Designing a minibinder against an Anopheles globin

A phenylalanine sits on a helix of the target, a globin domain-containing protein from Anopheles, with an isoleucine about one turn away. Around this hydrophobic pair lie small alanines and serines, several charged side chains and neighboring loops. Our binder has 64 residues and faces this site with two helices.

Target sequence: MADSTGLSAAEKISLFSAWGLIRKDLDVHGRNMLLLLFQKYPHYTDYFDFTDDTKADSLVDNKSLFAQSIHIVKALGSLIEYGLKDTRLFHETLKRIARWHEQRNVYGCDVLIIGEVMLTYLTQTLGRQTPAMLGDAFQKLFQTISYRFPAGPAE

Starting binder: MSSSEKLVNYLRSVYRSLKETKDADRAERRIEGIRFVFGSEDEMPKEVRRIYRAFKKLYREIIG

All structures and outcomes here are computed predictions, and none has been confirmed by experiment. Each trial edits the running best, initially the starting binder, and is compared with it.

Trial 1, I34Q in the binder's second helix, comes out behind in the prediction. Ile34 packs against target Ile13, whereas the glutamine variant cannot be placed with confidence. A polar amide is probably a poor partner for that hydrocarbon side chain.

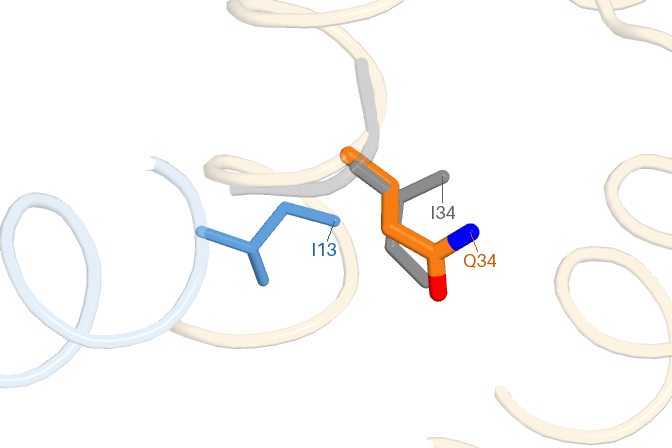
I34Q near target Ile13, with the variant laid onto the earlier pose, the old side chain gray, the new one orange and target residues blue. Only one of the repeated predictions is pictured each time, with dashes for its possible hydrogen bonds; the text follows the consensus of the predictions, so the two can differ.

Trial 2 combines K6E and L7V in the first helix and ranks higher, becoming the running best. Binder Lys6 has no consistent contact, while Glu6 grazes target Ser8 and Met133. The smaller Val7 rests on target Ala9 and Ala10 as the leucine does, and binder Ser3 loses its hydrogen bond to the backbone of target Met1. These shifts offer no clear explanation, and neither edit can be credited alone.

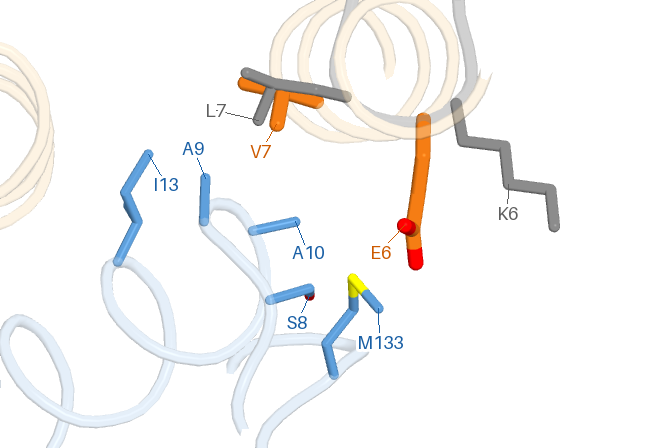
K6E and L7V with target Ser8, Ala9, Ala10 and Met133.

In trial 3, R29Q in the second helix leaves the ranking about level and is not kept. Like the arginine, glutamine lies along target Ser17, Gly20 and Leu21 and hydrogen bonds to Ser17 through its backbone, although binder Asp25 loses its packing on Leu21. The positive charge appears dispensable.

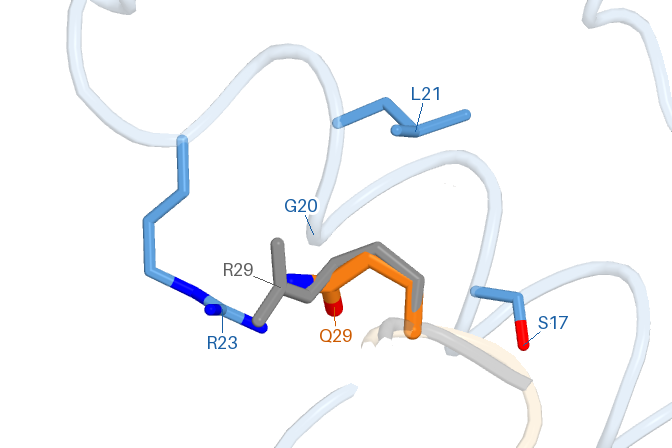
R29Q with target Ser17, Gly20, Leu21 and Arg23.

Trial 4, Y10R in the first helix, underperforms badly in silico. Tyr10 packs against target Ala10 and Met133 and hydrogen bonds to Ser14; with arginine, no reliable pose emerges. Tyrosine offers a flat nonpolar ring tipped with a hydroxyl, a combination that a flexible, charged chain presumably cannot replace.

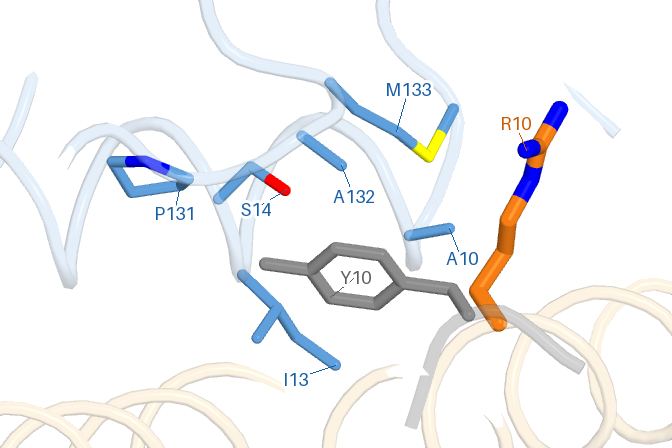
Y10R with target Ala10, Ser14 and Met133.

Trial 5 pairs M1R with V37I and ranks lower. The binder's first residue makes no lasting contact in either form. In the second helix, Val37 fits against target Ala9, Lys12 and Ile13, but isoleucine loses Ala9. The extra carbon may disturb a snug fit, though the edits are not separated.

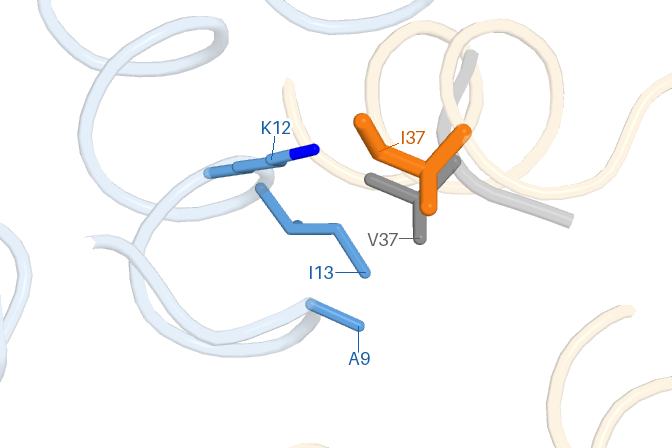
V37I with target Ala9, Lys12 and Ile13.

In trial 6, V7L with E32Q is computed to be strongly unfavorable, and the pose becomes uncertain. Beforehand, binder Val7 covers target Ala9 and Ala10, and Glu32 in the second helix brushes target Phe16 and Arg23. Leucine already fits position 7 in the starting binder, so losing a negative charge near Arg23 is a possible cause, but E32Q is never tested alone.

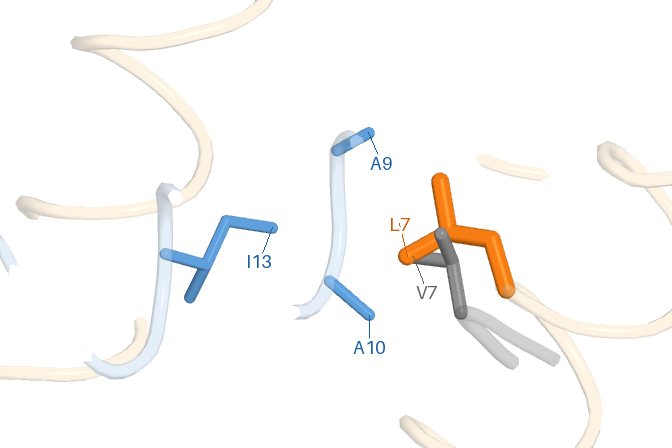
V7L with target Ala9, Ala10 and Ile13.

Trial 7 makes E6Y and F36L, and comes out far behind in the prediction. Binder Glu6 only skims the target, whereas Phe36, in the second helix, nestles among target Phe16, Glu81, Leu84 and Lys85. The variant has no dependable pose. Losing the well-packed ring is the likelier cause, although the new tyrosine may contribute.

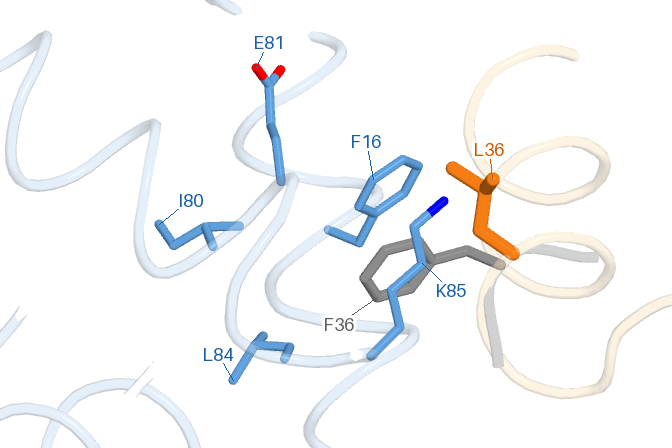
F36L, laid onto the earlier pose, with target Phe16, Glu81, Leu84 and Lys85.

Trial 8 makes F36V alone, and it ranks much lower. Again the binder cannot be placed confidently. Valine is probably too short to fill the space between target Phe16, Leu84 and the carbon stems of Glu81 and Lys85.

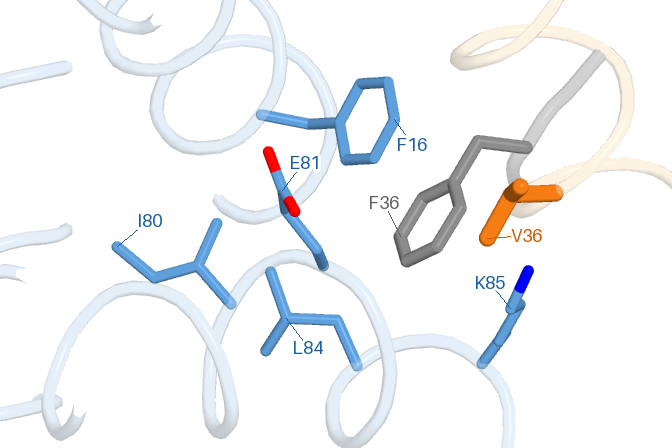
F36V with target Phe16, Glu81, Leu84 and Lys85.

Trial 9, D25N, is predicted to be harmless, but brings no gain and is set aside. Binder Asp25 leans on target Leu21 from the second helix, and asparagine touches it more lightly. Neither the charge nor the closeness of this contact seems to matter much.

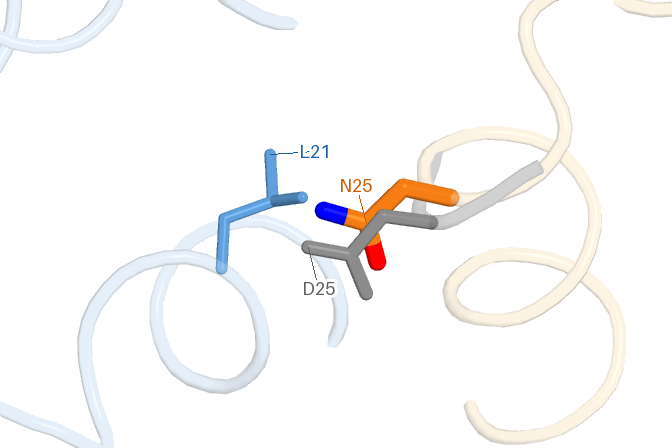
D25N beside target Leu21.

Trial 10, R30T in the second helix, is computed to be favorable and becomes the running best. Arg30 packs on target Ser17 and Pro131, while threonine merely grazes Ile13 and Ser17. Meanwhile binder Leu11 gains packing against target Ile13. Removing a bulky side chain may let the helices settle around that isoleucine, so an edit can help while making less contact itself.

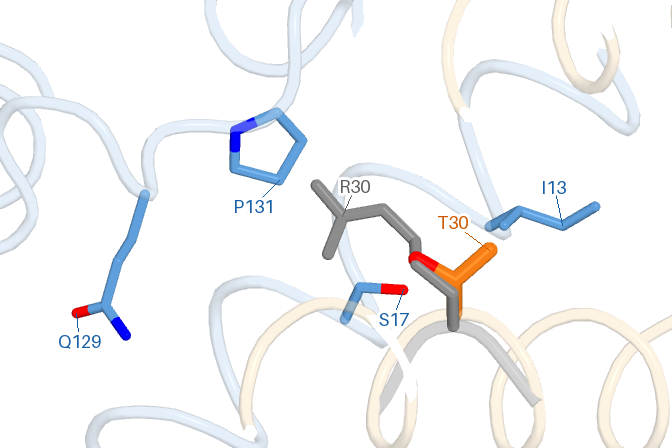
R30T with target Ile13, Ser17 and Pro131.

In trial 11, I34L together with F36Q is predicted to be very harmful. Binder Ile34 by now has only glancing contact with target Ile13, Phe36 still fills its pocket, and the variant yields no trustworthy pose. A polar amide replacing the ring is the natural suspect, but the leucine's share is unknown.

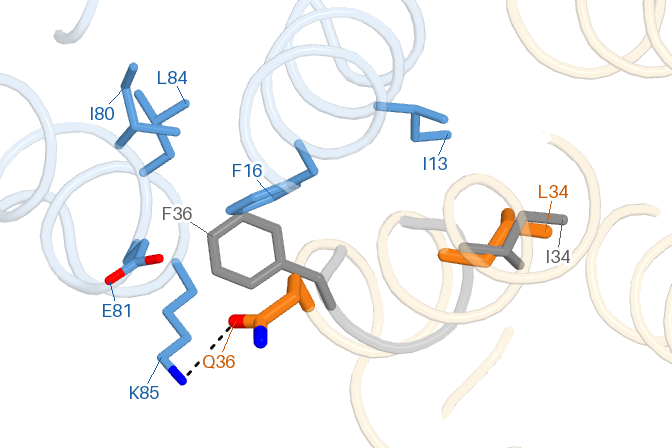
I34L and F36Q with target Ile13, Phe16, Glu81, Leu84 and Lys85.

Trial 12, S3E in the first helix, makes little difference in silico and is not carried forward. Glutamate keeps the serine's packing on target Met1 and adds hydrogen bonds to the backbone of target Met1 and Ala9. Such bonds at an exposed edge may do little more than replace bonds to water.

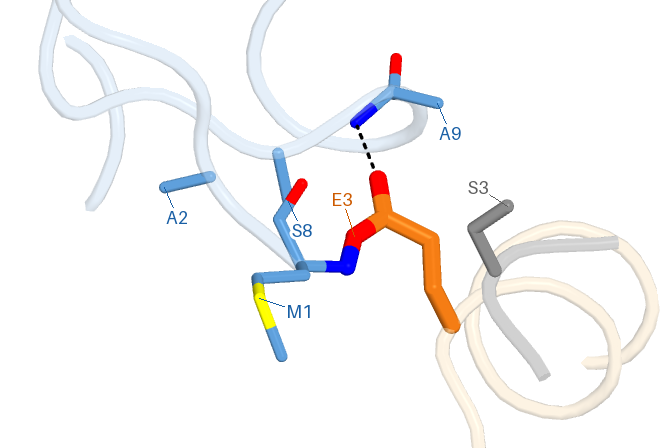
S3E with target Met1 and Ala9.

In trial 13, G33A outperforms the running best by a wide margin in silico and takes its place. Binder Gly33, in the second helix, scarcely reaches target Ile13, Phe16 and Ser17, whereas alanine packs against them all. Its methyl group probably fills a gap, and alanine also favors helix formation more than glycine does. The gain comes despite binder Ser3 leaving target Met1 and binder Arg29 losing its backbone hydrogen bond to target Ser17.

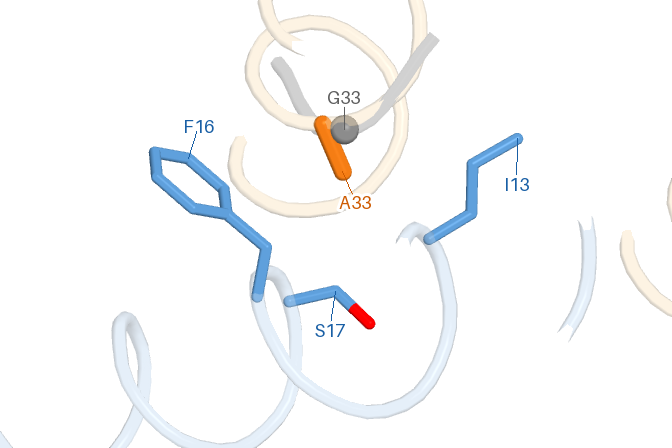
G33A with target Ile13, Phe16 and Ser17.

Trial 14, R29N, ranks far lower. Asparagine keeps target Gly20 and Leu21 but loses the arginine's packing on Ser17, and binder Ala33 loses Ser17 too. This side chain may simply be too short to cover that stretch of helix.

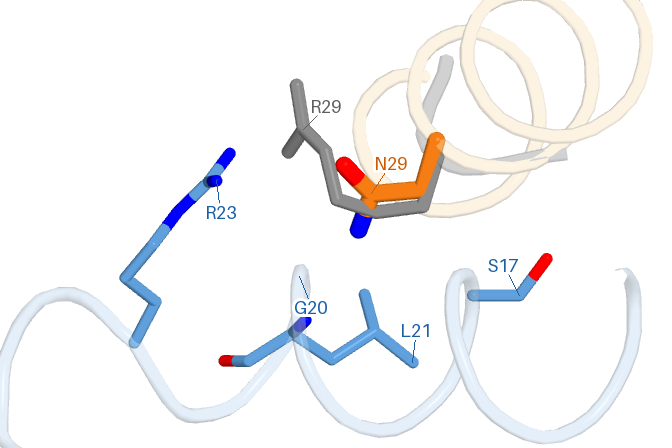
R29N with target Ser17, Gly20, Leu21 and Arg23.

Trial 15 repeats R29Q, now with Thr30 and Ala33 in the binder, and it is computed to be roughly neutral, so arginine stays. Glutamine, one methylene longer than asparagine, preserves the packing on target Ser17, Gly20 and Leu21. It also removes a positive charge close to target Arg23, without evident benefit. Reach seems to count for more than charge here.

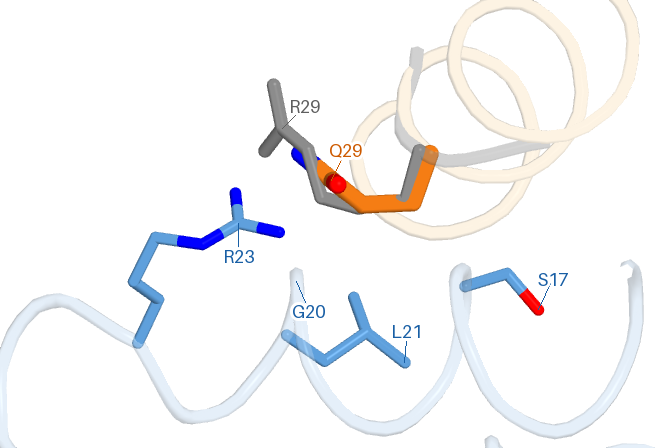
R29Q with target Ser17, Gly20, Leu21 and Arg23.

With F36I, trial 16 comes out well behind in the prediction. Isoleucine retains target Phe16 and Lys85 but lets go of Glu81 and Leu84. Binder Ala33 also loses target Ser17, while Ser3 regains target Met1. Being hydrophobic is apparently not enough at this position.

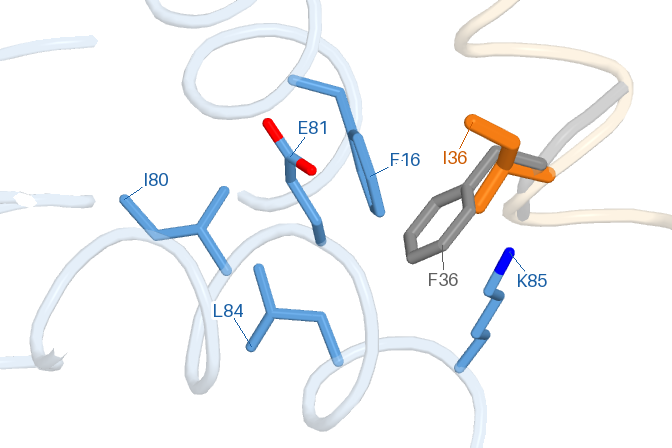
F36I with target Phe16, Glu81, Leu84 and Lys85.

Trial 17 returns to F36V, which is computed to be highly unfavorable. This time there is a pose to read: valine touches target Phe16 and Lys85 but misses Glu81 and Leu84, and binder Ser3 again picks up target Met1. Both branched replacements seem to lack the span of the ring.

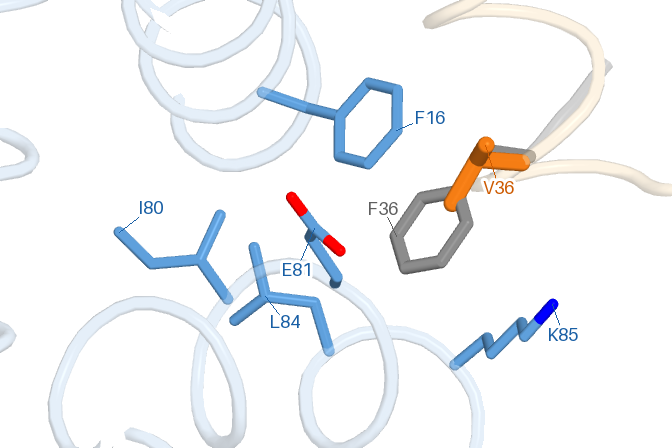
F36V with target Phe16, Glu81, Leu84 and Lys85.

Trial 18 joins A27T to R29Q and ranks about the same, so neither is adopted. Position 27, in the binder's second helix, has no persistent target contact as alanine or threonine. Gln29 once more preserves the arginine's packing on target Ser17, Gly20 and Leu21.

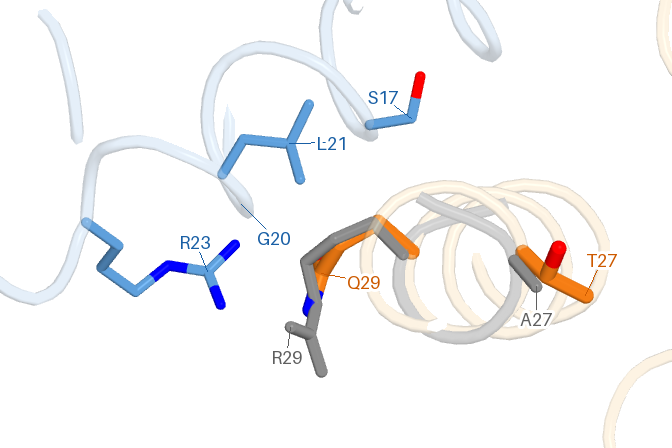
A27T and R29Q with target Ser17, Gly20, Leu21 and Arg23.

Trial 19, R26K in the second helix, underperforms markedly in silico. Arg26 packs against Gln129 in a target loop, which lysine hardly reaches. Binder Arg29 gains a hydrogen bond to the backbone of target Ser17 and is no longer close to Arg23, yet this does not compensate. Since the charge is conserved, arginine's length and flat guanidinium group are probably what matter.

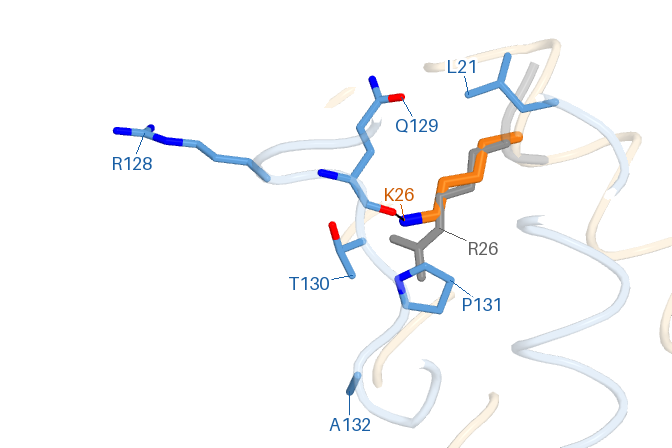
R26K with target Leu21, Arg128 and Gln129.

The best design overall is the one from trial 13, carrying K6E, L7V, R30T and G33A. It ranks far above the starting binder, with a confidently predicted interface.

Final binder: MSSSEEVVNYLRSVYRSLKETKDADRAERTIEAIRFVFGSEDEMPKEVRRIYRAFKKLYREIIG

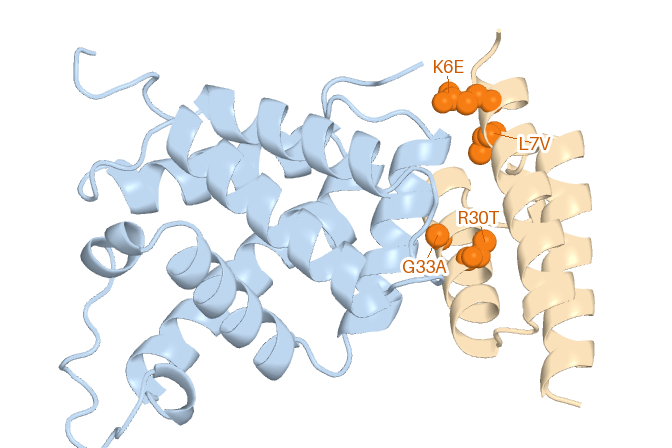
The final complex, with the target pale blue, the binder pale orange and the side chains that differ from the start as orange spheres.

The predictions favor a binder that packs closely around target Ile13 and Phe16. They call for phenylalanine at binder position 36, reaching to target Glu81 and Leu84, and alanine rather than glycine at 33. Tyrosine at 10 supplies both packing and a hydrogen bond to target Ser14, and arginine at 26 meets target Gln129. Position 29 needs the reach of arginine or glutamine, while 30 does better with compact threonine. Isoleucine at 34 is preferred to glutamine; the valines at 7 and 37 and the glutamates at 6 and 32 are supported only by paired edits.

The predictions argue against smaller side chains at binder position 36, asparagine at 29, lysine at 26 and arginine at 10. Extra hydrogen bonds at the rim and removal of the like charge near target Arg23 bring no clear gain, so side-chain fit appears to be what this site rewards most.